Biochemist: Our target is a DUF7716 domain-containing protein from Burkholderiales, and the binder is a nanobody. Both are numbered straight along the chains shown.
Target sequence: MKTYRSVQDLLDELDSLDWDSALFVDHRAWMADPWHAEILLLEGDDELEDVAPGTHLPKIAKSRNMRQLFDMQTFRGIVEFERRRNSTASLADIVFAVNYYREMDDFYDPQD
Starting nanobody: EVQLVESGGGLVQAGGSLRLSCVASGIINSGLYAAWYRQPPGNERDWVATIFLSSTVYADSVKGRFTVSRDNAKNTLYLQMNSLEPEDTATYYCWDFRREIWGQGTLVTVSS

Modelled complex:
């Protein structure tokens, strides 16, 4: 498992991260300050399948009051779509696109 | 240039209510991701509440007493503060996540 102290630190490593990983955050901390919210990366079956009873939530994420933000495939897709749509996308634009997908279950595209 | 202007602060007795407004001026592309923060005298700025699209989240200290809302037609963010306590005394700021800008703040003083 890995821990990031900011979404910028996560994005700096994004291309090297395991495709079979998932990202977890404290929802309130993420909404309050995604620039500095702690992000937990869990990798492989051993970490992701050690879940709390009656849930799909890994025990270590639950113990930290975290919920899944996205799996790595979806998260990379959101970032890639936003960067192709907006070649000058800032960190703020990326965070907006991530949160938009979380709420709307679709990529952010203001042309629509 | 986009600016945020808070208003509605003042002196109120404990148990009272106030409604703060944050008006965005200038040209704004979608202002759907915003927050209220507060800075108590001599302390750091603390997160109060966030609104993103239809989703709202609150700090534990204000949950049930404060309500954030938005009027998109007026580019105005509101913070309704009920059951005010002396500990709510602070300068209140609005924050736009996408533009990464603060308002100038409005002072709320809650007396015993």
């Amino acid at each position: 498992m890995k821990t990031y102290r900011s979404v910028q630190d996560l994005l700096d490593e994004l291309d090297s991260l395991d495709w079979d990983s998932a990202l977890f955050v404290d929802h309130r901390a993420w909404m309050a300050d995604p620039w500095h919210a702690e992000i937990l990366l869990l990798e492989g079956d051993d970490e992701l399948e050690d879940v709390a009873p009656g849930t799909h939530l890994p025990k270590i994420a639950k113990s930290r009051n975290m919920r899944q933000l996205f799996d790595m495939q979806t998260f990379r897709g959101i970032v890639e779509f936003e960067r192709r749509r907006n070649s000058t996308a800032s960190l703020a634009d990326i965070v907006f696109a991530v949160n938009y997908y979380r709420e709307m279950d679709d990529f952010y595209d203001p042309q629509d | 240039e986009v600016q945020l202007v808070e208003s509605g602060g003042g002196l109120v007795q404990a148990g009272g209510s106030l409604r703060l407004s944050c008006v965005a001026s200038g040209i704004i592309n979608s202002g759907l991701y915003a927050a209220w923060y507060r800075q108590p005298p001599g302390n750091e700025r603390d997160w109060v509440a966030t609104i993103f699209l239809s989703s709202t989240v609150y700090a534990d200290s204000v949950k049930g007493r404060f309500t954030v809302s938005r009027d998109n037609a007026k580019n105005t963010l509101y913070l309704q503060m009920n059951s005010l306590e002396p500990e709510d005394t602070a300068t209140y700021y609005c924050w736009d996540f996408r533009r990464e800008i603060w308002g100038q703040g409005t002072l709320v003083t809650v007396s015993s």
Every structure and every effect on binding we discuss is computed, not measured.

Biochemist: Trial 1 is S54P + R98V on the starting design. Binder Ser54 hydrogen-bonds to target Glu103 through both backbone and side chain. Binder Arg98 forms a salt bridge with target Asp93, packs against Phe96 and hydrogen-bonds to Tyr108. What happens to binding?

Structural biologist: Binding is predicted to decrease sharply, so the starting design stays the current lead. The model finds no placement it trusts, so there are no new contacts to read. One plausible factor is that proline lacks serine's hydroxyl, which reached target Glu103. The two changes can't be separated.

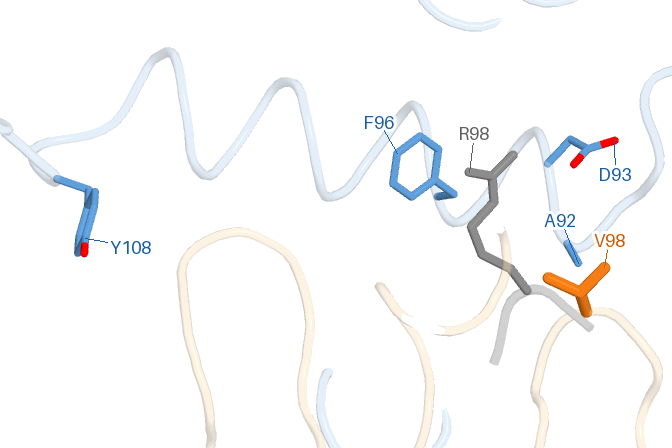
Binder change R98V near target residues Ala92, Asp93, Phe96 and Tyr108; here and in the other close-ups, the old side chain is gray, the new one orange and the target blue. Each close-up shows one of several predicted models, with close polar atoms joined by dashes; the text follows the consensus of the predictions, so the two can differ.

Biochemist: Trial 2 is F52E + R98I + E100V. Binder Phe52 packs against target Phe96, Asn99, Tyr100 and Glu103. Arg98 has the contacts just described, and binder Glu100 lies against target Trp35 and Ala92. What happens if we go with these three?

Structural biologist: Binding gets much weaker in the prediction, and the current lead is unchanged. Again the modelled complex is too uncertain to interpret contact by contact. F52E is a likely contributor, since it swaps an aromatic ring for a negative charge near target Glu103, also negative. That is an inference from a triple change.

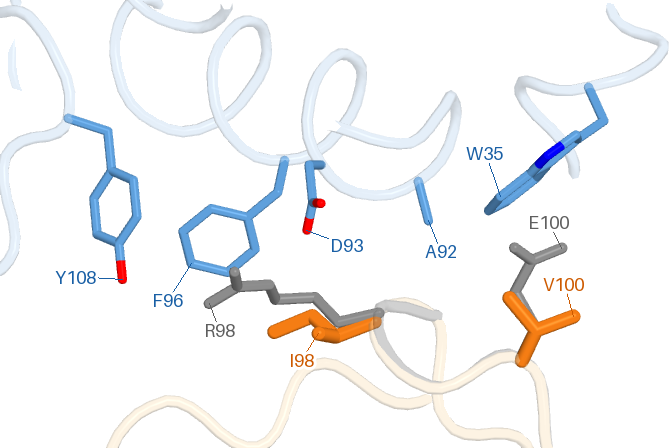
Binder changes R98I and E100V, laid onto the earlier design's pose, near target Trp35, Ala92, Asp93, Phe96 and Tyr108.

Biochemist: Trial 3 is T50L + L53S + S55T. The side chain of binder Thr50 hydrogen-bonds to the backbone of target Met31 and also packs there. Binder Leu53 packs against target Tyr100, Glu103 and Met104, and binder Ser55 hydrogen-bonds to Glu103. How does this variant compare with the current lead?

Structural biologist: It is predicted to bind far more weakly, so the lead stands. No reliable pose emerges here either. L53S may be part of it, because a small polar side chain offers little to target Tyr100 and Met104. The other two changes could matter as much.

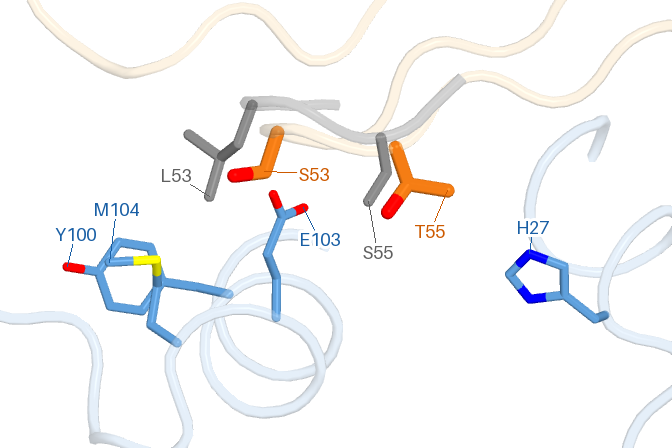
Binder changes L53S and S55T, laid onto the earlier design's pose, near target His27, Tyr100, Glu103 and Met104.

Biochemist: Trial 4 is a single change, S55A. It touches the same binder serine, whose hydrogen bond goes to target Glu103. What verdict would you give it?

Structural biologist: Unfavourable: predicted binding goes down, though not drastically, and the current lead is kept. Ala55 makes only slight contact with target Glu103. Alanine has no hydroxyl, so the loss of that hydrogen bond probably explains the drop.

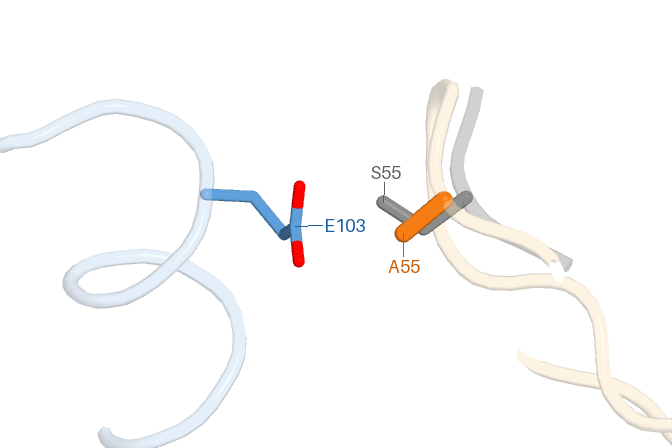
Binder change S55A beside target Glu103.

Biochemist: Trial 5 is Y33W + F97V. Binder Tyr33 packs against target Phe96 and hydrogen-bonds to Asn99. Binder Phe97 packs against target Ala32, Pro34 and Trp35. Is this an improvement over the current lead?

Structural biologist: Yes, a large one by prediction, and it becomes the current lead. Trp33 now packs against target Trp30, Pro34, Val95, Phe96 and Asn99, and its side chain hydrogen-bonds to the backbone of Met31. Val97 packs against Pro34, while its backbone hydrogen-bonds to Trp35. The broader aromatic surface at 33 may help on this largely nonpolar patch, but the pair was tested together.

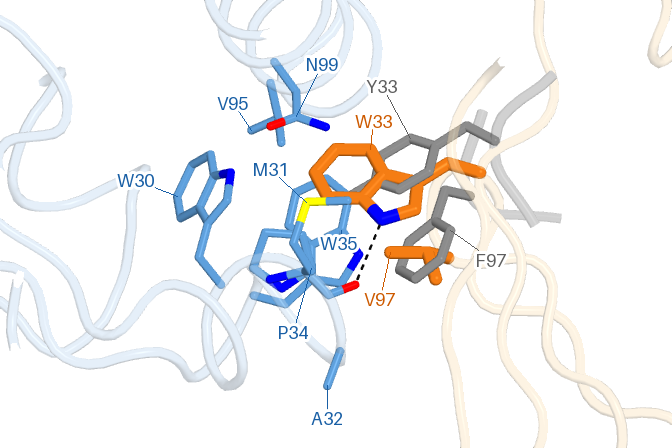
Binder changes Y33W and F97V near target Trp30, Met31, Ala32, Pro34, Trp35, Val95 and Asn99.

Biochemist: Trial 6 is W33Y + R99N. It takes binder Trp33, with the contacts you just listed, back to tyrosine. Binder Arg99 has no steady contact with the target. What do you predict for complex formation?

Structural biologist: Complex formation is predicted to be disfavoured, by a plain margin, so Trp33 and Arg99 stay in the lead. Tyr33 keeps the hydrogen bond to the Met31 backbone and gains one to target Asn99, but packs only against Pro34. Less nonpolar contact is a reasonable explanation. Binder Asn99 touches nothing steadily, though its share remains untested.

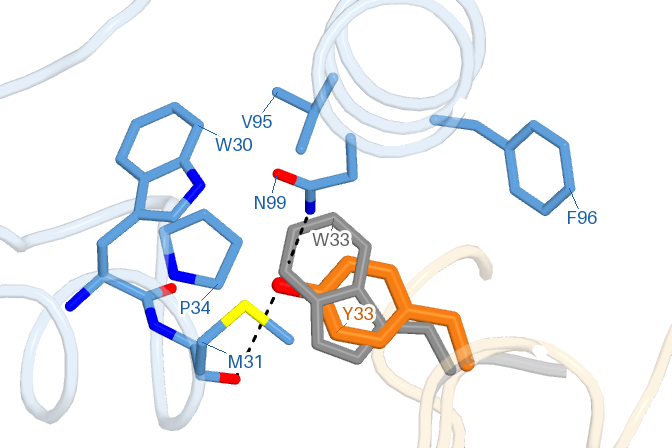
Binder change W33Y near target Trp30, Met31, Pro34, Val95, Phe96 and Asn99.

Biochemist: Trial 7 is R98L alone. In the current lead, binder Arg98 keeps its salt bridge with target Asp93 and its packing on Phe96. What happens to binding?

Structural biologist: Binding is predicted to increase, and R98L joins the current lead. Leu98 packs against target Trp35, Val95 and Phe96, and its backbone hydrogen-bonds to Trp35. Arginine's charge may have been a poor match for these nonpolar neighbours, enough to outweigh the lost salt bridge.

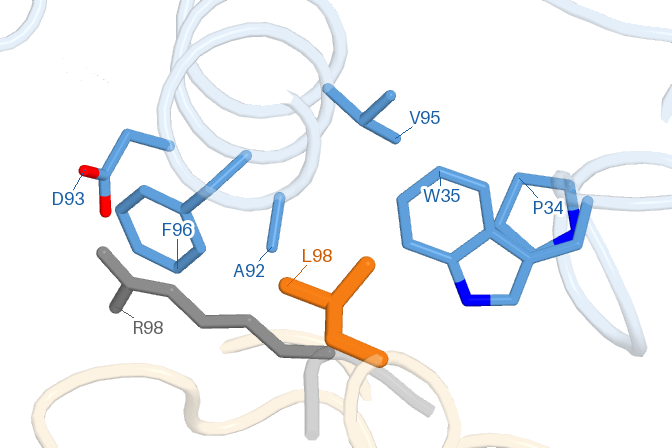
Binder change R98L near target Pro34, Trp35, Ala92, Asp93, Val95 and Phe96.

Biochemist: Trial 8 is W33E. Binder Trp33 now packs against target Trp30, Met31, Pro34, Val95 and Asn99, with its side chain hydrogen-bonded to the Met31 backbone. What happens if we go with glutamate?

Structural biologist: Binding gets much weaker in the model, and the lead keeps Trp33. Glu33 retains only a hydrogen bond to target Asn99. A charged side chain is a poor substitute for an aromatic one against such nonpolar residues, which likely accounts for the loss.

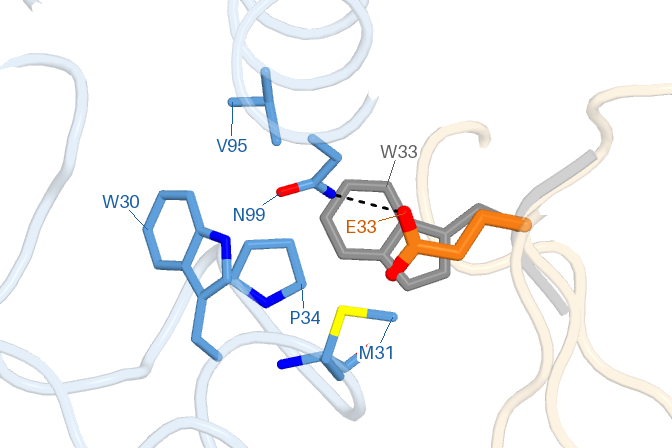
Binder change W33E near target Trp30, Met31, Pro34, Val95 and Asn99.

Biochemist: Trial 9 is F52P + A59V + V97N. Binder Phe52 packs against target Phe96, Asn99, Tyr100 and Glu103. Binder Ala59 only just reaches Arg28. Binder Val97 packs against Pro34 and hydrogen-bonds to Trp35 through its backbone. How does the variant bind compared with the current lead?

Structural biologist: Far more weakly, according to the prediction, so the lead is unchanged. The model can't place this variant with confidence. Proline has no aromatic ring to replace that of Phe52, which may be one cause, but three changes came together.

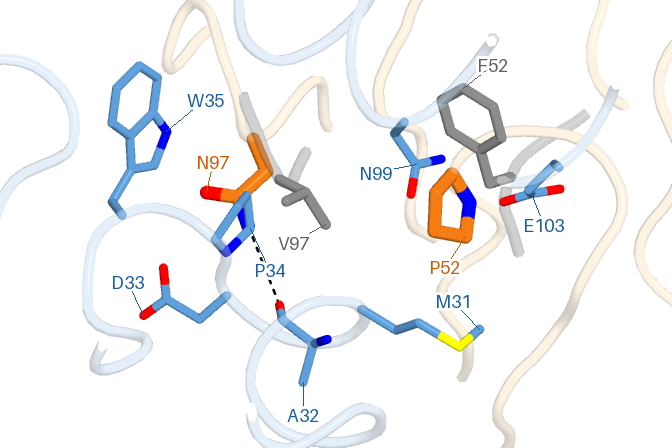
Binder changes F52P and V97N near target Met31, Ala32, Asp33, Pro34, Trp35, Asn99 and Glu103.

Biochemist: Trial 10 is V57T. Binder Val57 packs against target Arg28 and Met31. Your verdict?

Structural biologist: Neutral: predicted binding is about flat, and the current lead keeps Val57. Thr57 makes only light contact with target His27, Arg28 and Met31. Threonine is close to valine in size, so this spot may simply tolerate either.

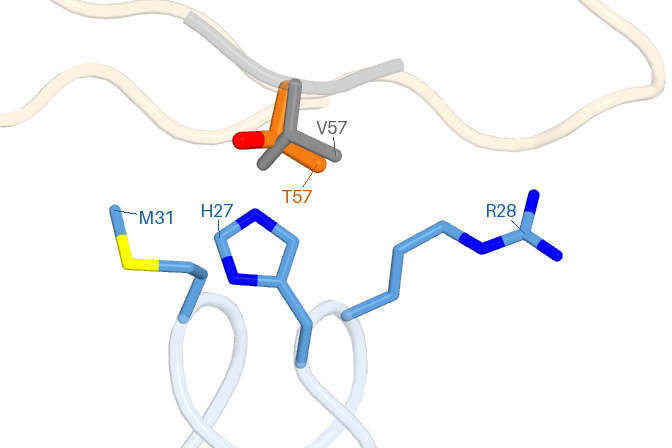
Binder change V57T near target His27, Arg28 and Met31.

Biochemist: Trial 11 is W33Q + L53V. Binder Trp33 has the broad packing and the Met31 backbone hydrogen bond described before. Binder Leu53 packs against target Tyr100 and Met104. Is this variant an improvement?

Structural biologist: No, it's a large step backward in the prediction, and the lead stands. Gln33 hydrogen-bonds to the Met31 backbone and to target Asn99 but loses the packing. Val53 packs against Glu103 instead of Tyr100 and Met104. Hydrogen bonds alone may not replace the lost nonpolar contact, though the two changes aren't separated.

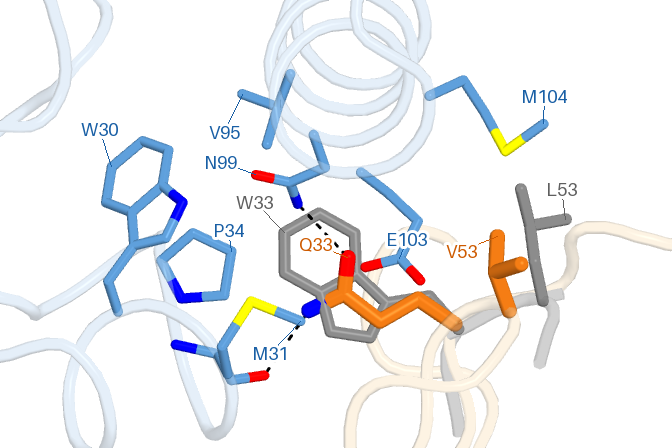
Binder changes W33Q and L53V near target Trp30, Met31, Pro34, Val95, Asn99, Glu103 and Met104.

Biochemist: Trial 12 is W33Y by itself, replacing the same well-packed binder tryptophan. What do you predict for complex formation?

Structural biologist: It is predicted to be essentially unaffected, so the current lead keeps Trp33. Tyr33 packs against target Met31 and Pro34, and its side chain hydrogen-bonds to Asn99 and to the backbone of Trp30 and Met31. Those polar contacts may offset the reduced packing, with an aromatic ring still in place.

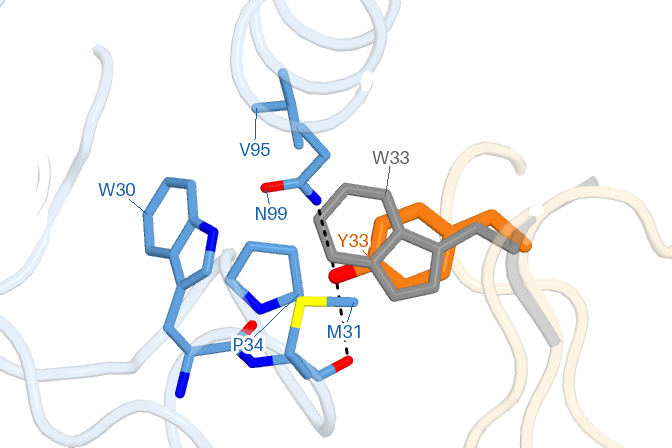
Binder change W33Y near target Trp30, Met31, Pro34, Val95 and Asn99.

Biochemist: Trial 13 is L53F + V97I. Binder Leu53 packs against target Tyr100 and Met104. Binder Val97 packs against Pro34, with its backbone hydrogen-bonded to Trp35. What happens to binding?

Structural biologist: Binding is predicted to stay put, and the lead isn't replaced. Phe53 keeps both contacts and adds target Phe96, while Ile97 keeps everything Val97 had. Each change swaps one nonpolar side chain for another, which fits a flat result, although opposing effects could be hidden in the pair.

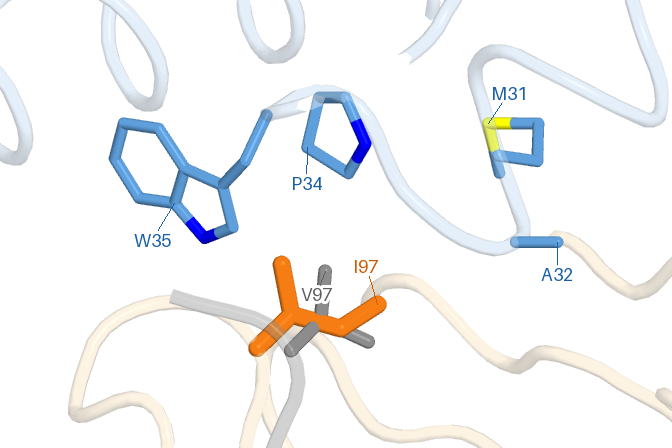
Binder change V97I near target Met31, Ala32, Pro34 and Trp35.

Biochemist: Trial 14 is L98S. Binder Leu98 packs against target Trp35, Val95 and Phe96 and hydrogen-bonds to Trp35 through its backbone. What happens if we go with serine?

Structural biologist: Nothing much: predicted binding is roughly unchanged, and Leu98 stays in the lead. Ser98 makes only faint contact with target Trp35, Ala92 and Phe96. Meanwhile, binder Trp95 gains packing on target Asp33 and Trp35, which may compensate. Serine, like leucine, also avoids arginine's charge.

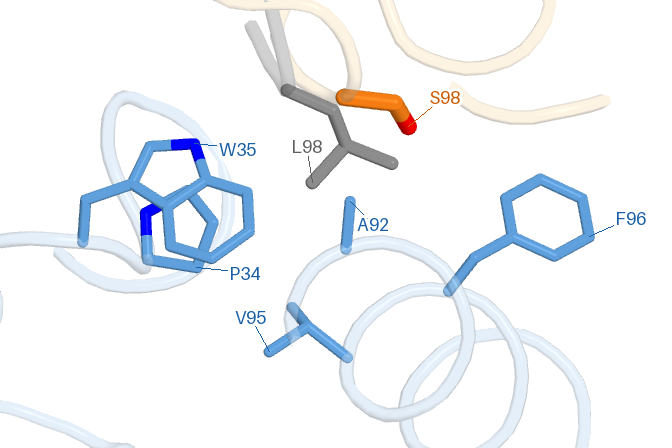
Binder change L98S near target Pro34, Trp35, Ala92, Val95 and Phe96.

Biochemist: Trial 15 is W33Y + V97F + R99N. Binder Trp33 and Val97 have the contacts already described, and binder Arg99 still touches nothing steadily. How does this variant bind compared with the current lead?

Structural biologist: Much more weakly, by prediction, so the lead holds. Tyr33 packs against target Val95 and Phe96 and hydrogen-bonds to Asn99, but loses the Met31 backbone. Phe97 packs against Trp35, giving up Pro34 and the backbone hydrogen bond. W33Y alone was flat, so suspicion falls on the other changes or on the combination. The bulkier Phe97 is a candidate, not a proven cause.

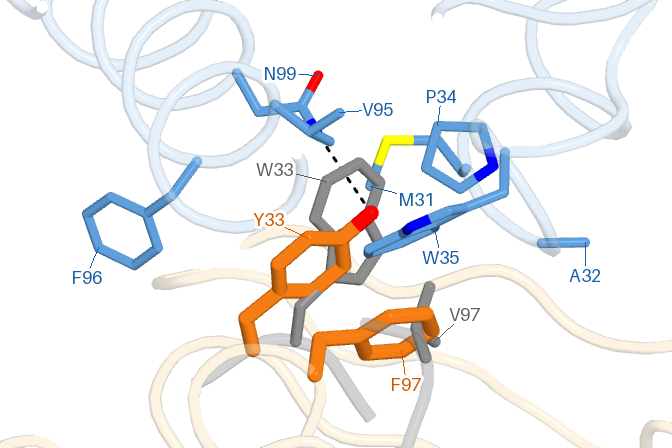
Binder changes W33Y and V97F near target Met31, Ala32, Pro34, Trp35, Val95, Phe96 and Asn99.

Biochemist: Trial 16 is V57T + Y58D + E100V. Binder Val57 packs against target Arg28 and Met31, and binder Tyr58 only grazes Arg28. Binder Glu100 packs against Trp35 but sits close to target Asp33, which is also negative. What verdict would you give it?

Structural biologist: Favourable: predicted binding goes up, and this becomes the current lead. Thr57 packs against target Arg28, Asp58 still only grazes it, and Val100 keeps the Trp35 contact without the like charge near Asp33. Relieving that repulsion is a plausible reason. V57T alone was flat, but Y58D and E100V haven't been separated.

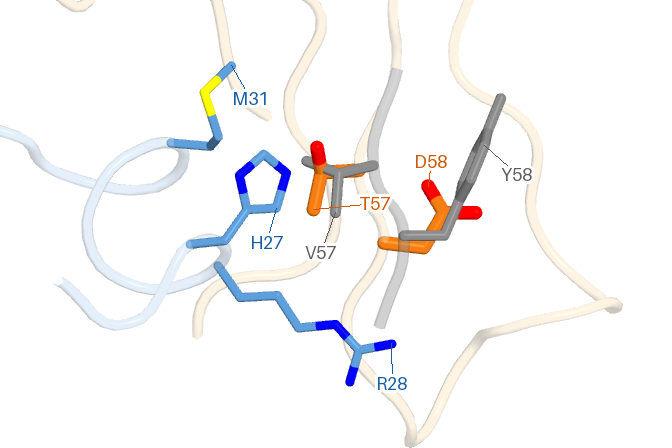
Binder changes V57T and Y58D near target His27, Arg28 and Met31.

Biochemist: Trial 17 is F52Y. Binder Phe52 now packs against target Met31, Phe96, Asn99, Tyr100 and Glu103. Is tyrosine an improvement over the current lead?

Structural biologist: No, it's a step backward by prediction, of plain size, so Phe52 stays. Tyr52 keeps every one of those packing contacts, and its side chain adds hydrogen bonds to the backbone of Phe96 and Tyr100. The contacts therefore don't explain the drop. A cost for placing a polar hydroxyl in a largely nonpolar spot is possible.

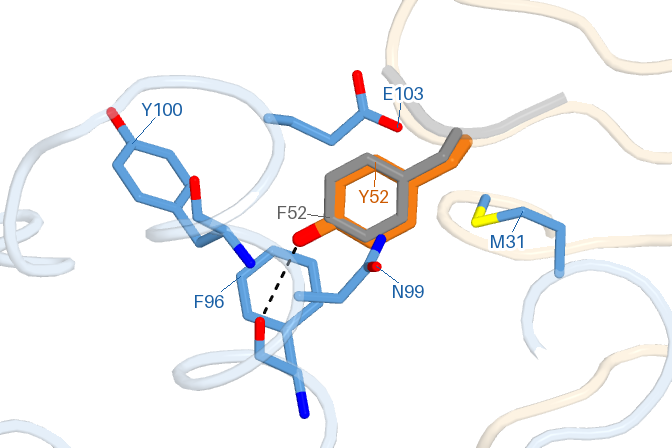
Binder change F52Y near target Met31, Phe96, Asn99, Tyr100 and Glu103.

Biochemist: Which design is best overall?

Structural biologist: The lead from trial 16, which carries Y33W, V57T, Y58D, F97V, R98L and E100V. Its predicted binding is far better than the starting design's, and its modelled interface is confident.
Final nanobody: EVQLVESGGGLVQAGGSLRLSCVASGIINSGLWAAWYRQPPGNERDWVATIFLSSTTDADSVKGRFTVSRDNAKNTLYLQMNSLEPEDTATYYCWDVLRVIWGQGTLVTVSS

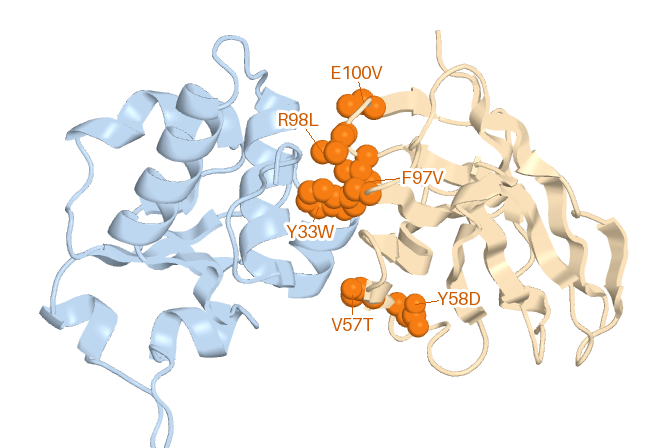
The whole final complex, with the target in pale blue, the binder in pale orange and the side chains that differ from the start as orange spheres.

Biochemist: So what does this target want from a binder?

Structural biologist: The predictions favor an aromatic, largely nonpolar centre. At binder position 33, use tryptophan, or tyrosine when the surroundings suit it, to cover the patch around target Met31, Pro34 and Val95. Avoid glutamate there; glutamine also did badly, though alongside L53V. At 52, keep phenylalanine: even tyrosine is predicted to cost binding.

Biochemist: And the rest of the interface?

Structural biologist: At 53, a large nonpolar side chain looks suitable against target Tyr100 and Met104; serine and valine appeared only in losing combinations. At 55, keep serine for its hydrogen bond to target Glu103. Thr50, which hydrogen-bonds to the Met31 backbone, is also worth keeping, though its only replacement was tested in a group.

Biochemist: What about 97 to 100?

Structural biologist: At 97, valine or isoleucine fits beside target Pro34; asparagine and phenylalanine look doubtful, but neither was tested alone. At 98, leucine is predicted to beat arginine, and serine matches leucine, so avoiding the charge may matter more than filling the space. At 100, valine is a sensible choice over glutamate near target Asp33, though its benefit was never isolated. Around target Arg28, position 57 accepts valine or threonine, Asp60 supplies a salt bridge, and aspartate at 58 is promising but unproven on its own.